# A minibinder along the strand and helices of an archaeal SRPBCC protein

We began with a 63-residue minibinder that lay along an exposed strand of its target, an SRPBCC family protein from Archaea, and rested a helix on the greasy surface next to it.

The target sequence: MVFARTKLTIYDDVFDKSKYRKDITINYSGPNPQKFYNKTRELMVTVFKVPEEHIQEVTYTWEKSGDKQKFKFTWIVSRVYDIYTFAKIEVALEGFVEGGKGTAKIKFEPQLWSEFPQDTLFQQSIFYQLWWRLWMTLFYQKKRDRYHEFTKKITNDFAEGLKQYAEELRQGG

The starting design: MKLKIYPYEFRIAVPNAKGDRYTYITVELEFETDDNEEDREFVREVVEEVKKLVEFFAKLYQQ

This is the structural model for those sequences.
């Protein structure tokens, strides 16, 4: 007797691969680049409108050597839309500071993920159930298109918030 | 009791009309069978049919 466990996943990159990188990169040079750590976390909560438990801090590295500091932080943010679909946004912040000045580089790569429930399928129903589920994803695609555009918008808003902060930080603060 | 587990993964990258963005469709299958030839043959048949099914739907996603 044959049983199958099945899982259907659909994901796509939010930004165009052929004309742009899959990510947005912000480069900063100026005073106090380490302050981007708190600001980046703040914007994740306020712009993506996610609770802190949906922000996973994957990497936290802060090396201090004399007057030099090197830092690298990586987060994975999950913005839930419905029971199937969420935006998965990887955010990386890295840089250094020496004598109160330095650099920071923030990269983020948004993806739209849809995961459909896993099923245990019996021998004769395997093909029918997968066929039906694939059809349901086609009808669902209109919702995915709307989530895709919204994810693009909030990611651009996040980038704009970081750019505005960079200008404020250069001007003293 | 002889249980055999056979994992399969089909992943297809579907370009949009311009070809500048991809949607990735992934179907994961894990079969649990008795250790006999009849069950293994059934798994092989299902795998081939699912592959054809995923390829068919990938074409529809390009529309």
């Amino acid at each position: 007797m044959v049983f199958a466990r099945t899982k259907l996943t659909i994901y796509d990159d939010v930004f165009d691969k052929s004309k742009y990188r899959k990510d947005i990169t912000i480069n900063y040079s100026g005073p106090n680049p380490q302050k981007f750590y708190n600001k980046t976390r703040e914007l994740m909560v306020t712009v993506f409108k996610v609770p802190e438990e949906h922000i996973q801090e994957v990497t936290y590295t802060w090396e201090k050597s004399g007057d030099k500091q090197k830092f690298k932080f990586t987060w994975i943010v999950s913005r839930v839309y419905d029971i199937y679909t969420f935006a998965k946004i990887e955010v990386a912040l890295e840089g250094f500071v020496e004598g109160g000045k330095g650099t920071a580089k923030i990269k983020f790569e948004p993806q739209l993920w849809s995961e459909f429930p896993q099923d245990t399928l019996f021998q004769q129903s395997i093909f029918y159930q997968l066929w039906w589920r694939l059809w349901m994803t086609l009808f669902y695609q209109k919702k995915r298109d709307r989530y895709h555009e919204f994810t693009k918008k909030i990611t651009n808003d996040f980038a704009e918030g970081l750019k505005q902060y960079a200008e404020e930080l250069r001007q003293g603060g | 009791m002889k249980l055999k587990i056979y994992p399969y993964e089909f992943r297809i990258a579907v370009p949009n009309a311009k070809g500048d963005r991809y949607t990735y469709i992934t179907v994961e299958l894990e079969f649990e069978t008795d250790d006999n030839e009849e069950d293994r043959e059934f798994v092989r048949e299902v795998v081939e049919e699912v592959k054809k099914l995923v390829e068919f739907f990938a074409k529809l996603y390009q529309q």

Every structure and effect here was predicted, and none rests on a binding measurement.

The binder's second strand paired backbone to backbone with target F3, R5, K7, T9 and Y11. At one end, binder R21 reached target D16 and H148; at the other, binder F31, D39 and F42 gathered around target V2. The binder's helix laid L53, F57 and Y61 along the target's helical surface from F127 to L138. Each variant was made from the best design so far and compared with it.

## The paired strand and the helix beside it

The binder with R21K matched the starting design in predicted binding. Lysine kept the hydrogen bond and packing with target H148. It gave up a salt bridge to target D16 but also escaped the like charge of target K152, so the two effects may have cancelled. The mutation was not kept.

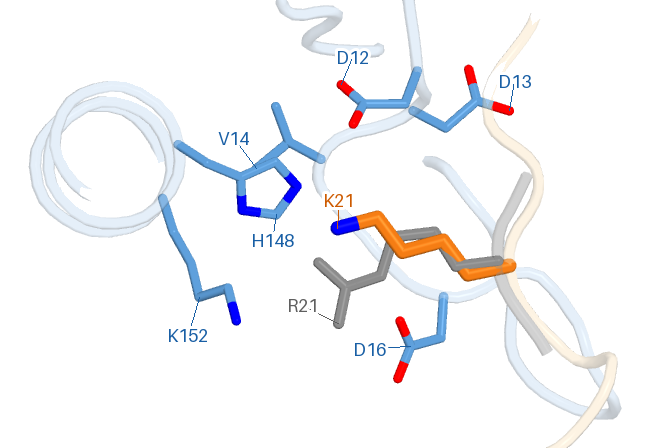
R21K near target D16, H148 and K152, with the old side chain gray, the new one orange and target residues blue. Only one of the repeated predictions is pictured each time, with dashes for its possible hydrogen bonds; only those that persist from model to model count as bonds in the text.

The binder was next altered by L29Y+E30Q+V43T+Y61F, and its modelled grip loosened. Binder Q30 kept the backbone pairing but lost the salt bridge to target R5, while F61 lost the hydrogen bond to target T137 and the contact with I10. Binder positions 29 and 43 kept their partners. No single mutation could be blamed.

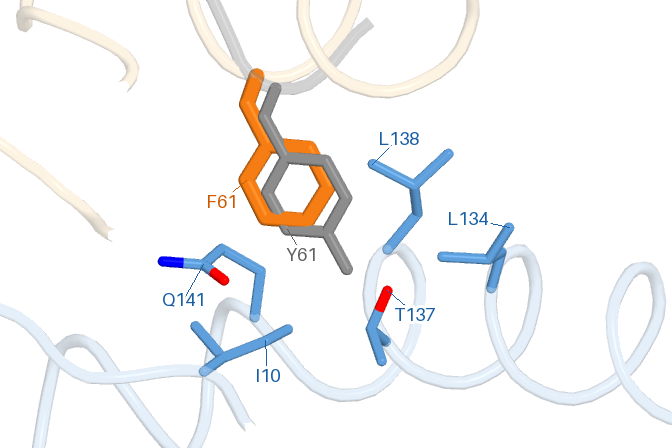
Y61F beside target I10, T137 and L138.

E30R+F42Y+Y61I in the binder left predicted binding as it was. The salt bridge to target R5 disappeared again, and binder I61 only grazed target L138. New hydrogen bonds may have compensated: one from binder Y42 to the backbone of target Q123, another from binder T23 to target D12. The starting design stayed.

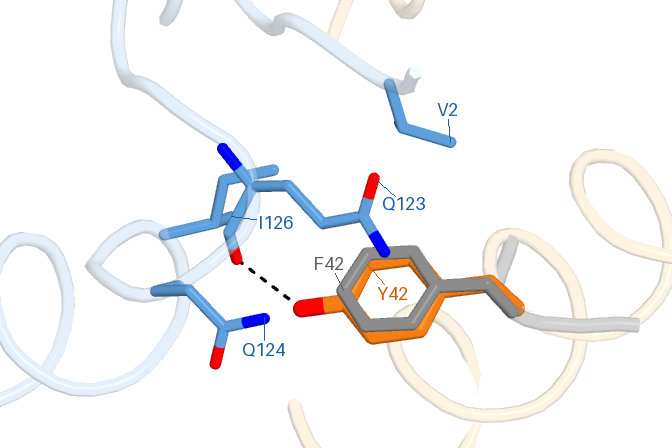
F42Y beside target V2 and Q123.

With Y24F+F31Y+F42S, computed binding came out far weaker than for the starting design. The original side chains had rested against target Y11, V2, A4 and Q123. Putting a hydroxyl on binder F31 and stripping the ring from F42 could have spoiled the packing around target V2, but the variant could not be placed reliably, so there were no new contacts to inspect.

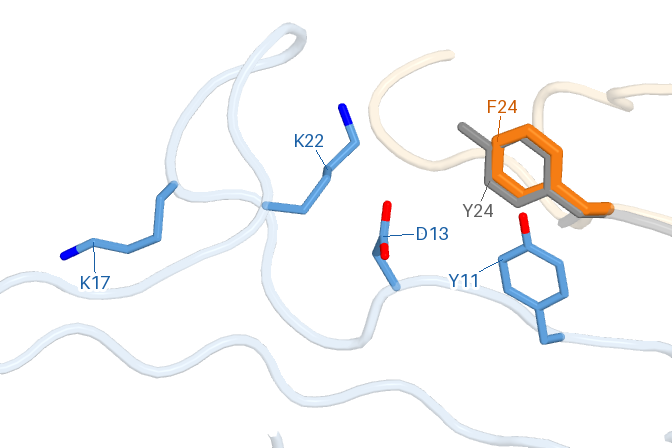
Y24F with target Y11, D13 and K17.

When Y61L was introduced alone, the predicted verdict was no real change. Leucine still leaned on target L138, without the tyrosine's contact with target I10 or its hydrogen bond to T137. That suggested an aliphatic side chain could serve here and the hydrogen bond was dispensable. The starting design remained our reference.

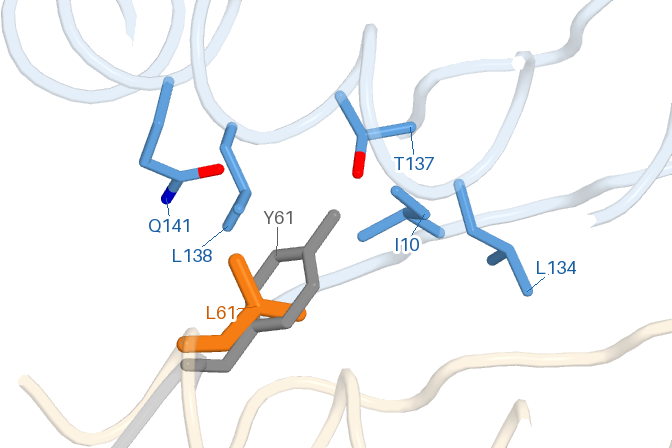
Y61L among target I10, T137 and L138.

The binder with L29Y+F42Y+E49V+Y61P fell far short of the starting design in predicted binding. Binder Y42 and V46 gained contact with target F127, but L53 lost it, and P61 found no lasting partner. Proline lacks the backbone hydrogen that a helix uses for bonding, so it was a plausible culprit, though it was never tried alone.

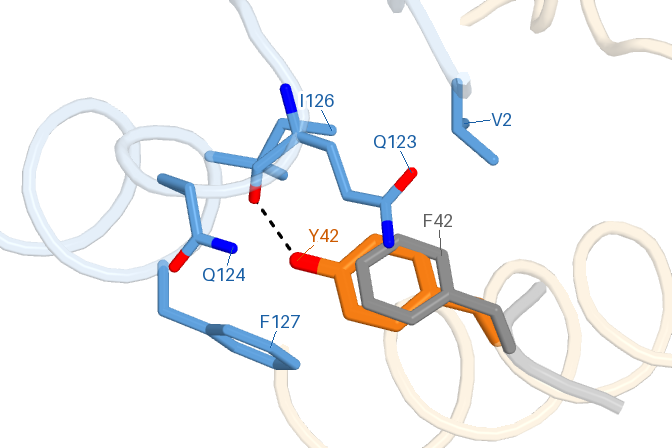
F42Y with target V2, Q123 and F127.

## The target's helices and nearby aspartates

The binder was then altered by N16R+E32I+L53M, and its predicted grip tightened. Where binder N16 had made no consistent contact, arginine reached target Q141 and formed a salt bridge with D145. Binder I32 kept its backbone bond to target F3 and added packing against R5. Binder M53 touched the same target residues as leucine had: F127, L130, W131 and L134. All three mutations were carried forward.

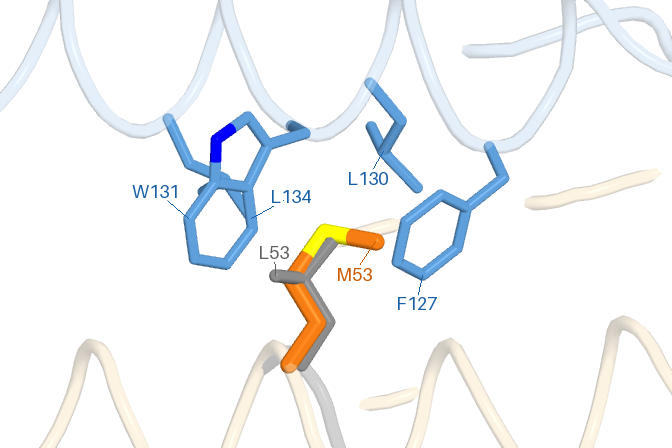
L53M against target F127, L130, W131 and L134.

A single mutation in the binder, R21Y, strengthened predicted binding further. Arginine had hydrogen-bonded to target H148 but sat near the positive K152. Tyrosine lay against target D12 and H148, so the gain probably came from a ring that fitted this surface, perhaps helped by the loss of repulsion. This became the best design so far.

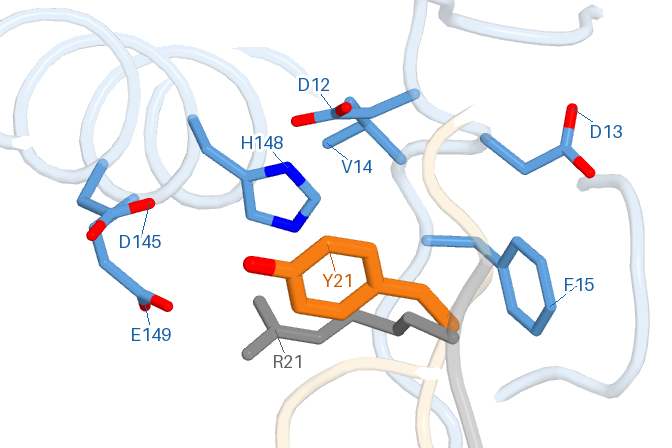
R21Y beside target D12 and H148.

With D20G, computed binding came out about equal to the best design so far. The aspartate had only brushed target F15 and K17, so there was presumably little to lose. Glycine made a backbone hydrogen bond with target K17, to no clear benefit, and was not kept.

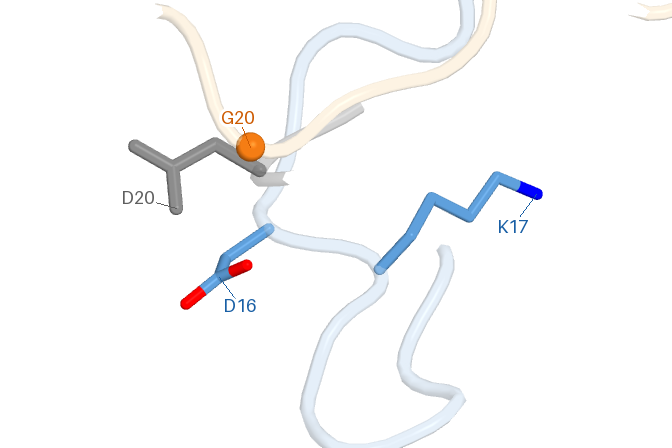
D20G near target D16 and K17.

When T26V+F56E+F57V+Y61L was introduced, the predicted verdict was improvement. Binder V26 kept the pairing with target T9, and valine generally suits strands. In the binder's helix, E56 let go of target W131, V57 held only target L134 and L138, and L61 stayed on target L138 and Q141 without bonding to T137. Binder D20 gained a salt bridge to target K19.

Since contacts were mostly lost, they did not readily explain the gain. The four mutations went forward together.

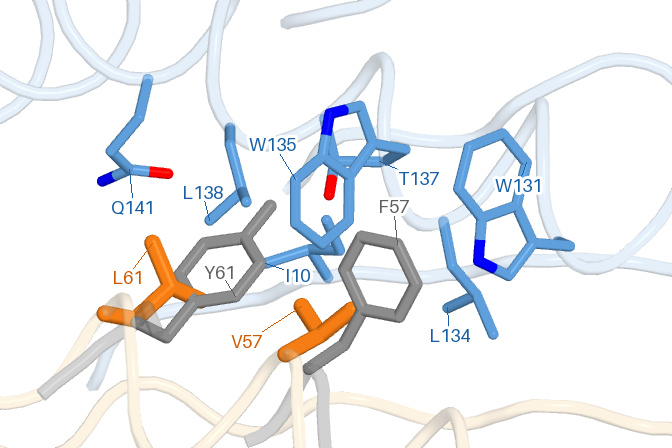
F57V+Y61L facing target L134, L138 and Q141.

## Along the binder's second strand

The binder with Y21Q was predicted to underperform the best design so far. Glutamine replaced the ring's packing with hydrogen bonds to target H148 and the backbone of V14. Binder R16 also shifted from target Q141 toward D12 and H148. Apparently these polar contacts were worth less than the aromatic fit, and Y21 stayed.

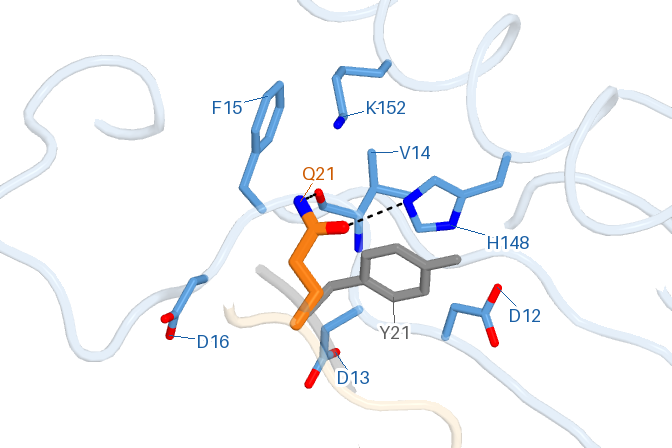
Y21Q near target D12, V14 and H148.

The binder was altered by Y22F+Y24L+D34S+L61Y, which loosened its modelled grip. Binder positions 22 and 24 both lost hydrogen bonds to target D13, while S34 still bonded to target M1. Binder Y61 recovered its bonds to target T137, yet the set lost ground. Releasing target D13 was one possible cause among several.

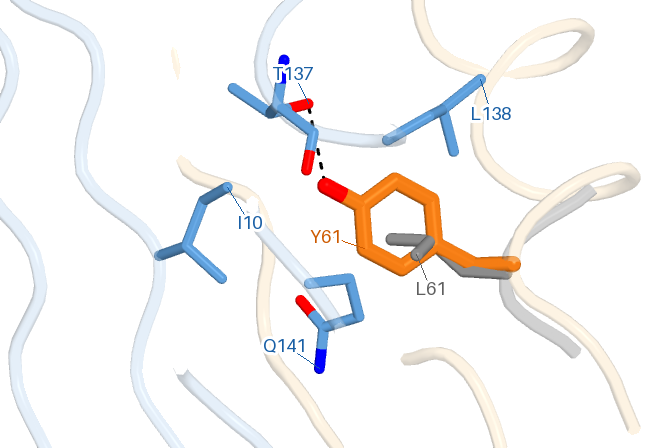
L61Y beside target T137, L138 and Q141.

In mid-strand, E30L in the binder left predicted binding essentially unchanged. The backbone pairing with target R5 survived, and the salt bridge gave way to packing against that same arginine. Arginine has a long hydrocarbon stem as well as a charged tip, which may explain why either partner served. E30 was retained.

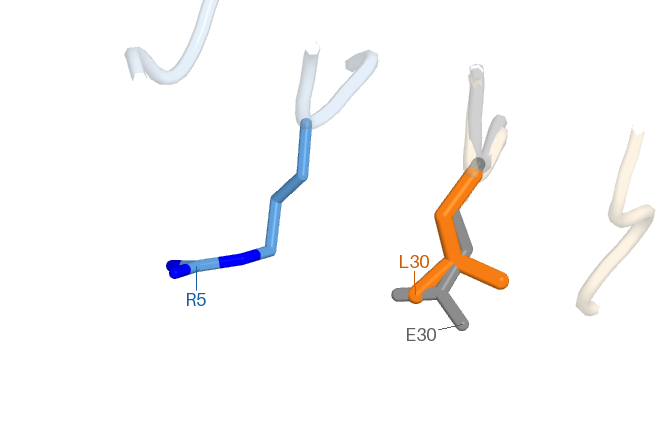
E30L opposite target R5.

With V26Y+F31R+D39W+F42L, computed binding came out far weaker than for the best design so far. Binder Y26 added packing against target T9, but R31 no longer held target A4, W39 lost the hold on target M1 and V2, and L42 moved from target V2 and Q123 to F3 and A4. Disruption around the target's N-terminus seemed the likeliest reason.

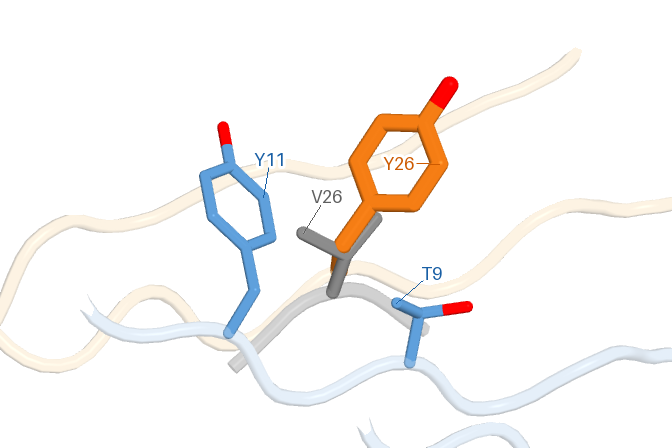
V26Y beside target T9 and Y11.

When Y21R+V26E+M53L+L61Y was introduced, the predicted verdict was impairment. Binder R21 lost the contact with target D12 and again sat near K152, consistent with the earlier preference for tyrosine. But binder L53 also missed target L130, and V57 slipped off target L138, so the cost may have been shared. Binder E26 preserved the backbone pairing.

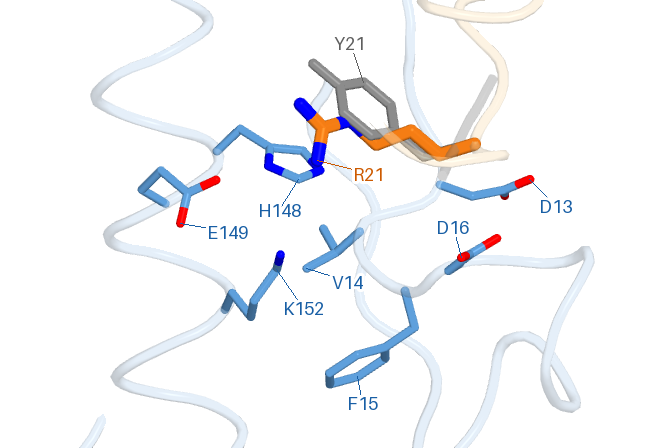
Y21R near target D16, H148 and K152.

## The binder's first strand and the rim of the interface

The binder with A13K matched the best design so far in predicted binding. Neither alanine nor lysine engaged the target in any sustained way, which probably explained the indifference. Elsewhere, binder F42 gained target Q124 and binder D20 lost its salt bridge to target K19. A13 stayed.

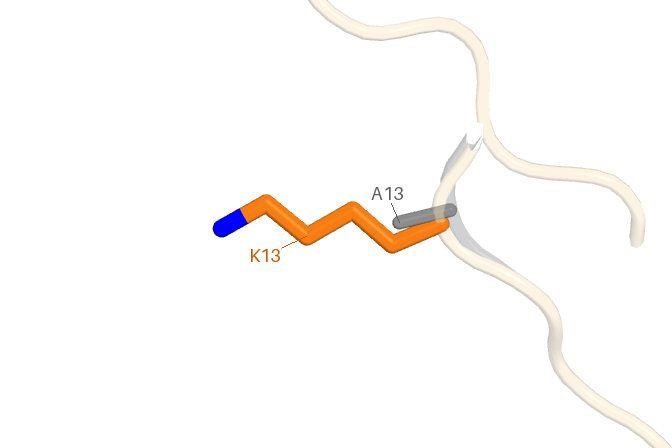
A13K, with no target residue close enough to be drawn.

The binder was altered by the reversal R16N, and its predicted grip slackened. Asparagine lost both the packing against target Q141 and the salt bridge to D145; binder D20 also parted from target K19. This variant isolated one member of the earlier trio and showed that R16 contributed in its own right, presumably through reach and charge.

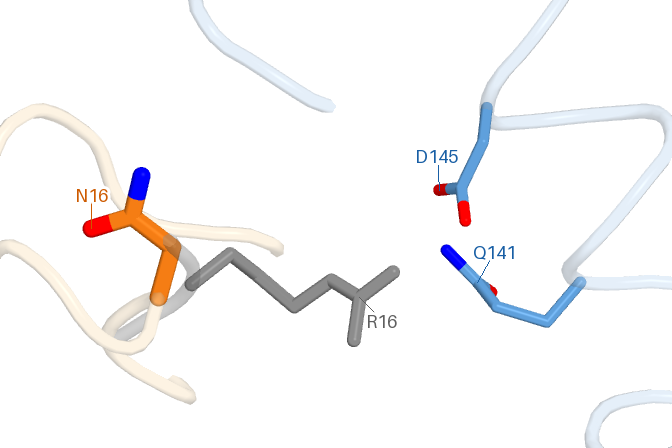
R16N with target Q141 and D145.

At the end of the paired strand, D34E in the binder left predicted binding about as it was. Aspartate had hydrogen-bonded to the backbone of target M1, which the longer glutamate merely skimmed. The bridge from binder D20 to target K19 vanished too, suggesting that neither interaction mattered much. D34 was kept.

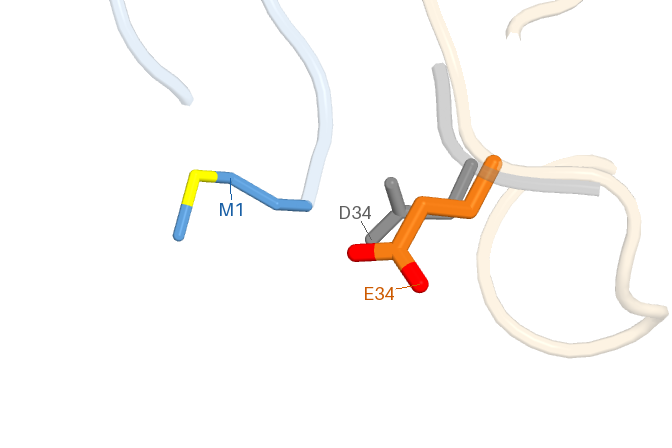
D34E next to target M1.

## The interface as a whole

The best design overall carried N16R+R21Y+T26V+E32I+L53M+F56E+F57V+Y61L. It was predicted to bind far better than the start, with a confidently modelled interface.

Its sequence: MKLKIYPYEFRIAVPRAKGDYYTYIVVELEFITDDNEEDREFVREVVEEVKKMVEEVAKLLQQ

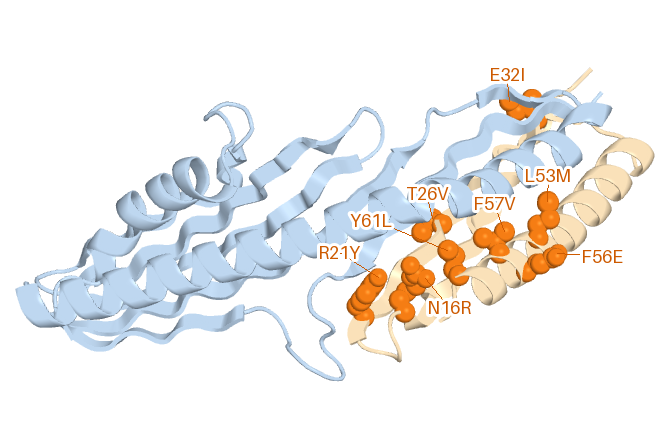
The final complex, with the target pale blue, the binder pale orange and side chains that differ from the start as orange spheres.

So what did this target want? The predictions favored a strand paired along target F3 to D13, with a helix covering the hydrophobic surface from target F127 to L138. The clearest side-chain preferences were a long, positive arginine at binder position 16, reaching target Q141 and D145, and an aromatic tyrosine at 21, against target D12 and H148.

On the binder's helix, the predictions favored the nonpolar, nonaromatic M53, V57 and L61, and on its strand the branched V26 and I32, although these won only in combinations. Binder positions 13, 20, 30 and 34 each tolerated a single mutation.

The predictions argued against short or neutral amide side chains at binder 16 and 21. On evidence from combined mutations, they also argued against proline at 61, against replacing binder Y22 and Y24 beside target D13, and against disturbing binder F31, D39 and F42, whose rings and hydrogen bond held the target's N-terminus.